# Fitting a helical minibinder to a SnoaL-like domain

The starting design is a 94-residue minibinder with three helices, two of which lie against the target, a SnoaL-like domain-containing protein from Alphaproteobacteria. Every structure and every change in binding described here comes from computation, not from measurement.

Target sequence: MSRLTLERYFDAFNRKDIVGMVDCLSDDVAHHVNEGDVRIGKDSFEAFCHHMARCYDETLTELVIFTAEDGMRGAAEYMVNGTYLETDTGLPEAQGQGYRLPAGSFFSMADGKITRVVTYYNLSDWIRQVS

Starting design: GREDIQYAYDAYGEAVLYLFDIIENTEDEEIREYARKILKELREEVYALAREHRAKYPGGKSSDEEDEEFAEKVLAIVERYMNKINEFLERKAQ

On the binder's helix 1, Y9 and Y12 touch target V19, and Y12 also hydrogen-bonds to target E46. Binder V16, L17 and F20 lie along the target helix carrying D43, S44, A47 and H50, while binder E14 forms a salt bridge with target R54.

On helix 2, binder L39 rests against target D43, and binder Y47 covers target V19, V22 and D23 and hydrogen-bonds to E46. Arginines meet the target's acids: binder R43 pairs with D43 and E46, and binder R51 and R54 with D23.

Each design below makes substitutions in the binder and is compared with the incumbent, the best design up to that point.

## Helix 2 and the charged contacts

What happens when L39A, Y47M and R54Y are made together?

Prediction: computed binding goes down sharply. Binder L39 loses most of its side chain, methionine cannot make Y47's hydrogen bond to target E46, and tyrosine lacks the charge that pairs binder R54 with target D23. The variant cannot be placed reliably on the target, so its contacts are unknown, and no single substitution can be blamed.

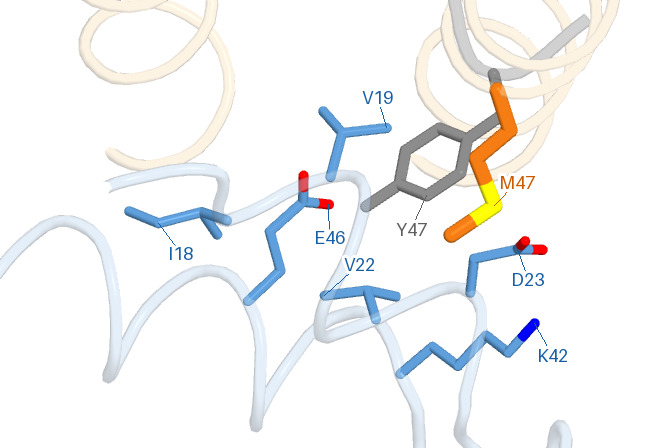
Y47M near target V19, V22, D23 and E46, with the old side chain in gray, the new one in orange and target residues in blue. The close-ups each come from a single predicted structure, whose polar contacts are dashed; the discussion ignores those that don't recur across predictions.

How does the combination of E14D, F20L and R51F fare?

Prediction: it is strongly deleterious. The binder shifts on the target. Its D14 still pairs with target R54, but L20 only grazes target A47, where phenylalanine reached D43 and S44 too. Binder F51 gives up the salt bridge to target D23 and finds no lasting partner. Either loss could contribute.

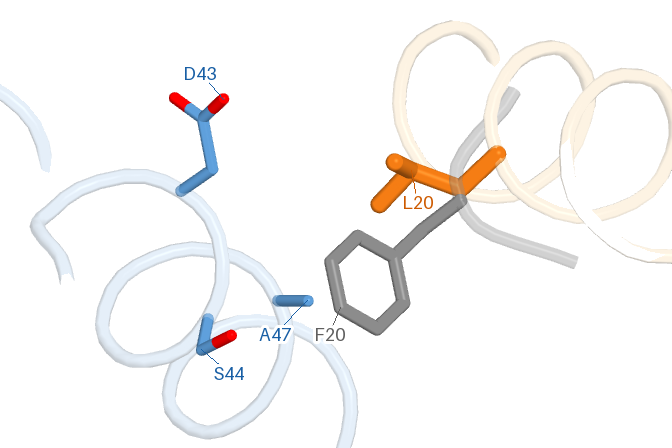
F20L beside target D43, S44 and A47.

What does A50E do on helix 2?

Prediction: affinity falls steeply. Binder A50 just brushes target V19, and the glutamate variant has no dependable modelled position. A plausible cause is that a negative charge sits poorly beside a hydrophobic valine flanked by target D17 and D23.

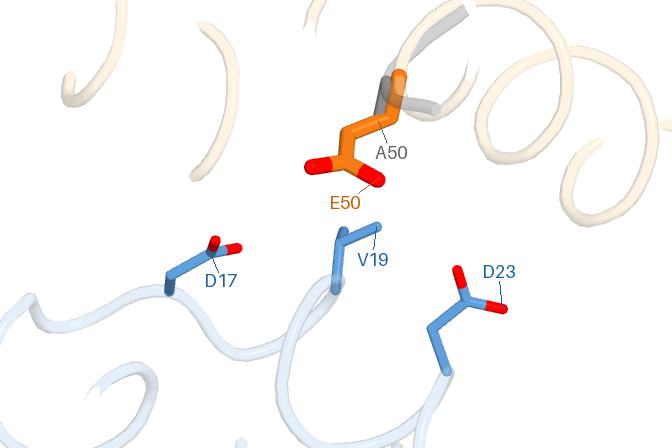
A50E laid onto the earlier design's pose, near target D17, V19 and D23.

And R43L, on the same helix?

Prediction: a large drop in computed binding. Binder R43 lies against target K42 and pairs with target D43 and E46. With leucine, the model is unsure where the binder sits. This acidic patch probably calls for a long, positive side chain, which leucine cannot mimic.

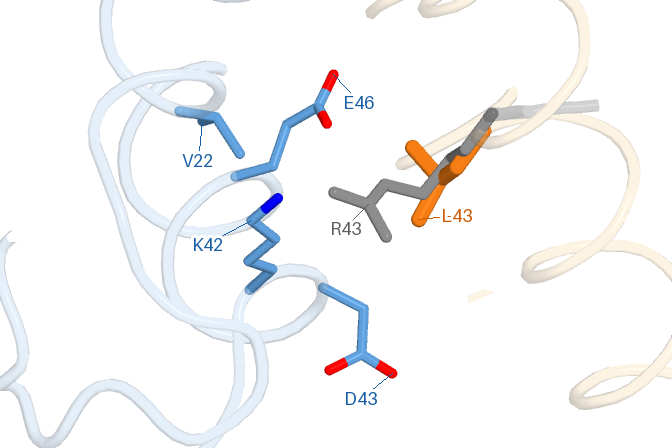
R43L among target V22, K42, D43 and E46.

What is the effect of the charge reversal R51D?

Prediction: the substitution is deleterious. Binder R51 forms a salt bridge with target D23, whereas aspartate puts a negative charge beside that same acid. Trading attraction for repulsion is the likely explanation.

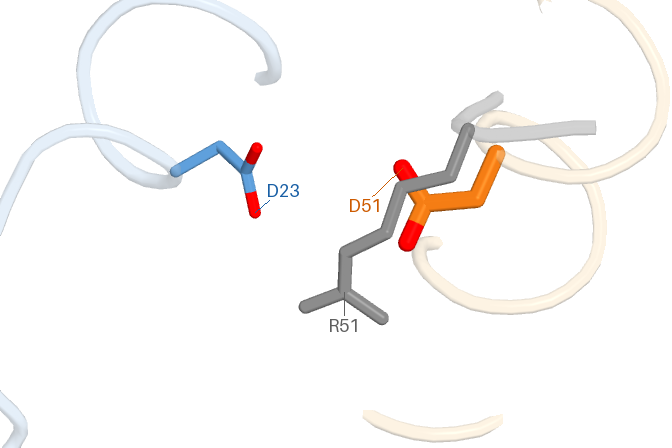
R51D next to target D23.

## Helix 3 and position 50

Does E87A, on helix 3, change anything?

Prediction: it is neutral. Neither the glutamate nor the alanine keeps up any contact with the target, which fits a position outside the interface. The starting design remains the incumbent.

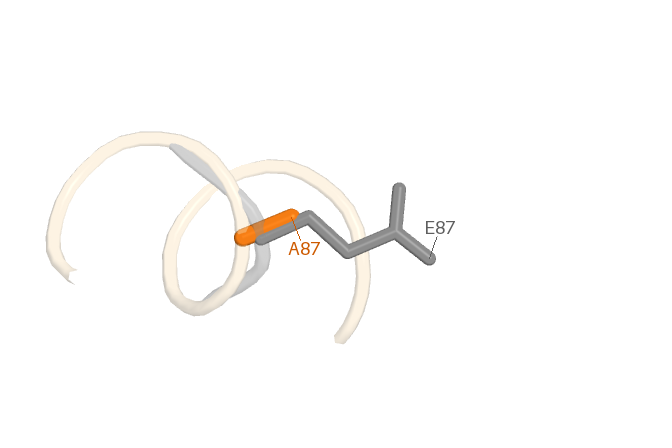
E87A, with no target residue close enough to be drawn.

Back on helix 2, what comes of A50P?

Prediction: affinity falls a long way. The light touch on target V19 disappears, as do binder Y9's contact with V19 and binder R54's salt bridge to target D23. Binder P58 does pick up a contact with target R15. Proline lacks the backbone NH that helical hydrogen bonding uses, so at this position it may distort the helix and displace its neighbors.

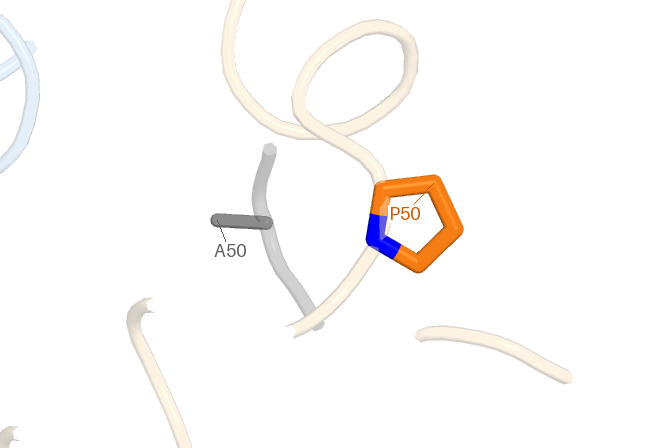
A50P with the old binder laid onto the new pose, and no target residue close enough to be drawn.

## The face of helix 1

How does F20W compare with the incumbent?

Prediction: computed binding goes up, and this design becomes the incumbent. Binder W20 lies on the same target residues as phenylalanine did: D43, S44 and A47. Its larger ring system probably covers these small side chains more fully, in keeping with leucine's meager contact earlier. The gain comes even though binder R43 loses its salt bridge to target E46.

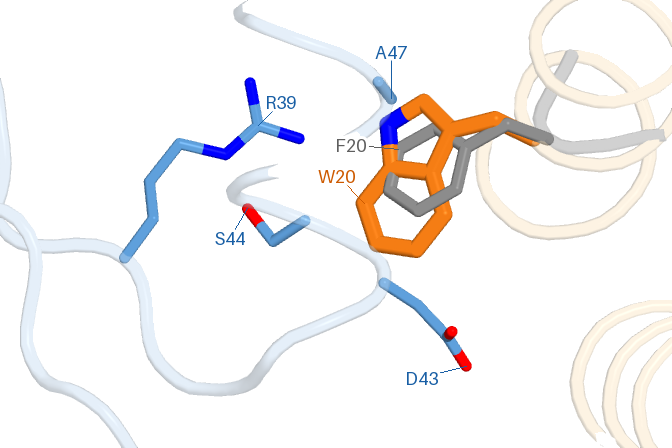
F20W beside target R39, D43, S44 and A47.

With W20 in place, what do Y12N and R51A do?

Prediction: the pair is highly deleterious. Asparagine has neither the ring nor the reach with which binder Y12 spans target V19, E46 and H50, and alanine cannot keep binder R51's salt bridge to target D23. No trustworthy arrangement of the complex emerges, and the two effects cannot be separated.

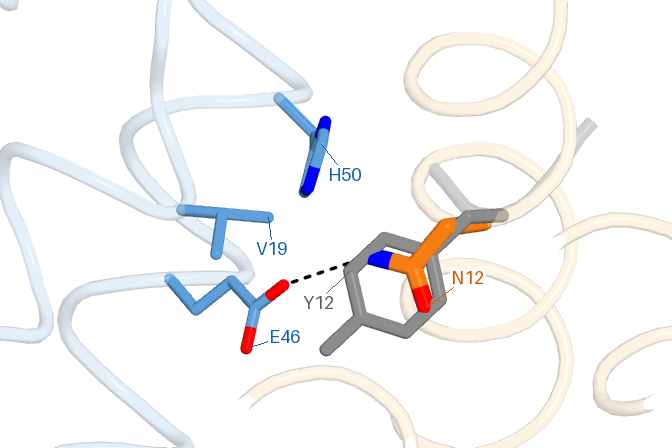
Y12N near target V19, E46 and H50.

What about the conservative pair R2K and L39I?

Prediction: affinity falls. Binder position 2 stays clear of the target with either residue, and I39 touches target D43 just as leucine does. The contacts do not explain this result.

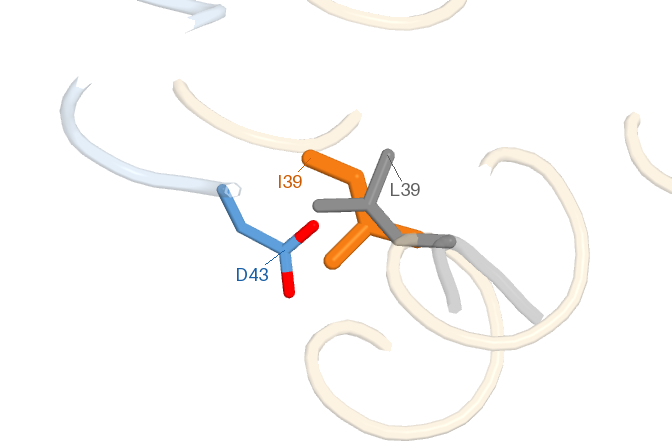
L39I next to target D43.

What follows from Y9F, which removes a hydroxyl group?

Prediction: computed binding goes down. Binder Y9 sits against target V19, but F9 only skims it, and binder Y12 loses its own contact with that valine. The hydroxyl may help hold the ring, and this end of the helix, in place.

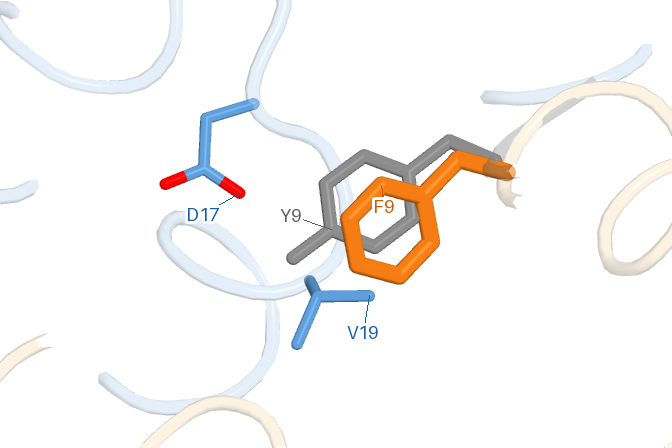
Y9F near target D17 and V19.

How does the design respond to E14W?

Prediction: affinity drops markedly. Binder W14 rests against target R54, but the glutamate's salt bridge to it is gone. Contact with a large ring apparently does not make up for an opposite charge here.

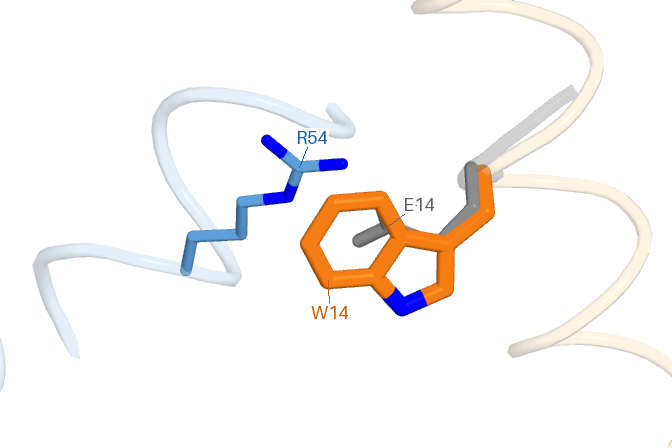
E14W next to target R54.

## Around target V19 and D23

What does R51Y do opposite target D23?

Prediction: it is strongly deleterious. Binder Y51 touches target D23 and hydrogen-bonds to it, in place of a salt bridge. Other contacts rearrange: binder R43 regains target E46 and binder R54 pairs with target D17, while binder L39 leaves target D43 and binder Y47 leaves D23. Every design that removes R51 has lower predicted affinity, which suggests that its positive charge matters.

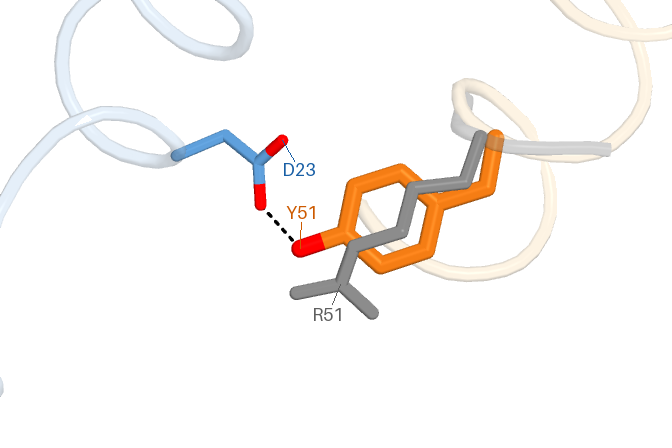
R51Y next to target D23.

What is the joint effect of A11V, A50F and R80K?

Prediction: affinity rises, and all three substitutions pass into the new incumbent. Binder positions 11 and 80 make no lasting target contact before or after. Binder F50, however, settles against target V19, which alanine hardly reached. Binder Y9 gains hydrogen bonds to target D17 and the backbone of target I18, while binder Y12 slips off V19 and binder R43 off target K42.

Unlike glutamate or proline, phenylalanine offers the valine a broad hydrophobic surface within a regular helix. That could account for the gain, but A50F is never tried alone.

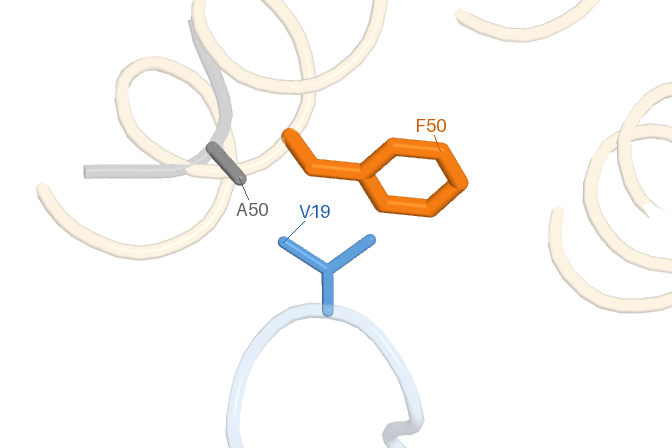
A50F next to target V19.

How do G13H, E14T and R54L fare as a set?

Prediction: computed binding goes down by a wide margin. Histidine adds bulk where binder G13 lies just within reach of target H50. Threonine removes the charge that pairs binder E14 with target R54. Leucine does the same to binder R54, which in this incumbent pairs with target D17, close to the like charge of target R15. The variant's placement is too uncertain to show whether crowding or lost charge matters more.

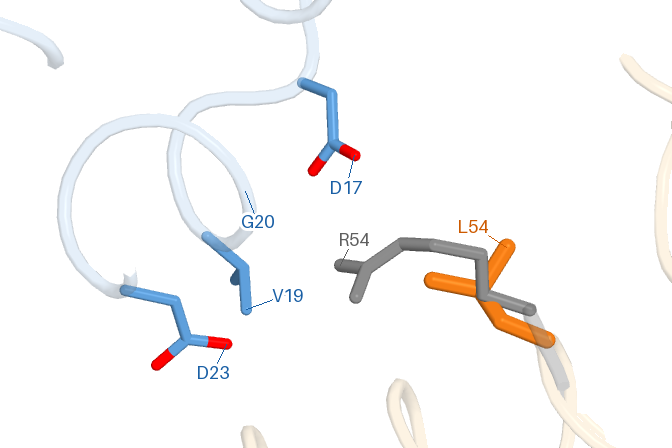
R54L laid onto the earlier design's pose, near target D17, V19, G20 and D23.

What happens with V16I and Y47P?

Prediction: the pair is beneficial and is carried forward. Binder I16 keeps valine's contacts with target A47 and H50, using a slightly larger side chain. Binder P47 keeps target V19 but gives up tyrosine's contacts with V22 and D23 and its hydrogen bond to E46. Binder R51 now also touches V19, binder R43 moves its salt bridge from target D43 to E46, and binder L39 leaves D43.

A mid-helix proline with fewer contacts is a surprising part of an improvement, especially after A50P. The contacts offer no clear explanation, and neither substitution can be credited separately.

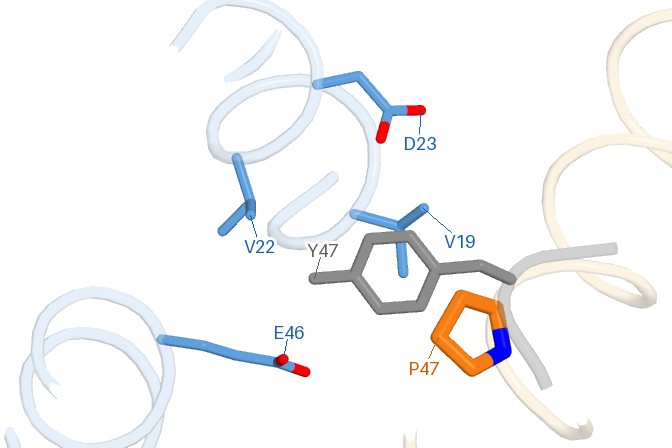
Y47P near target V19, V22, D23 and E46.

## The assembled interface

The best design overall carries A11V, V16I, F20W, Y47P, A50F and R80K. Its predicted affinity is far above that of the starting design, and its interface is modelled with confidence.

Final design: GREDIQYAYDVYGEAILYLWDIIENTEDEEIREYARKILKELREEVPALFREHRAKYPGGKSSDEEDEEFAEKVLAIVEKYMNKINEFLERKAQ

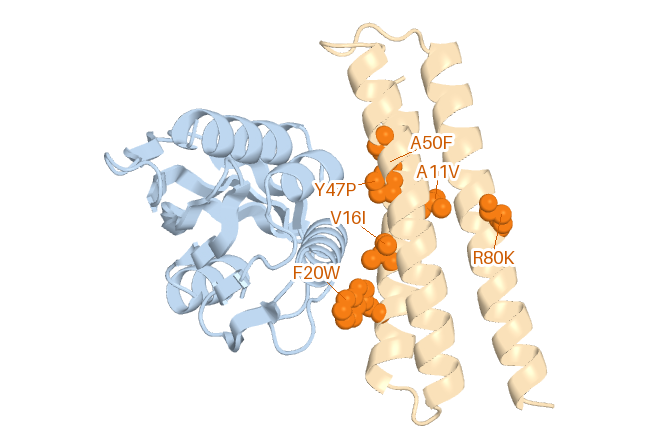
The whole final complex, with the target in pale blue, the binder in pale orange and the side chains that differ from the start as orange spheres.

## What this target wants

The predictions favor hydrophobic cover on two parts of the target. Along the helix from target D43 to H51, binder W20, I16 and L17 supply it, with Y12 adding a ring against H50 and a hydrogen bond to E46. The large aromatic at position 20 is the one improvement shown in isolation. Around target V19, binder Y9, P47 and F50 supply the cover, and tyrosine is preferred to phenylalanine at position 9, where it also hydrogen-bonds to target D17 and the nearby backbone. The support for I16, P47 and F50 comes only from combined substitutions.

The predictions also favor matched charges around these patches: binder R43 at target D43 and E46, binder R51 at target D23, and binder E14 at target R54. Binder R54 pairs with target D17, although it is never varied alone.

They disfavor replacing those charged residues with uncharged ones, even ones that keep a contact or a hydrogen bond. Also to be avoided are an acid facing target D23, and glutamate or proline at binder position 50.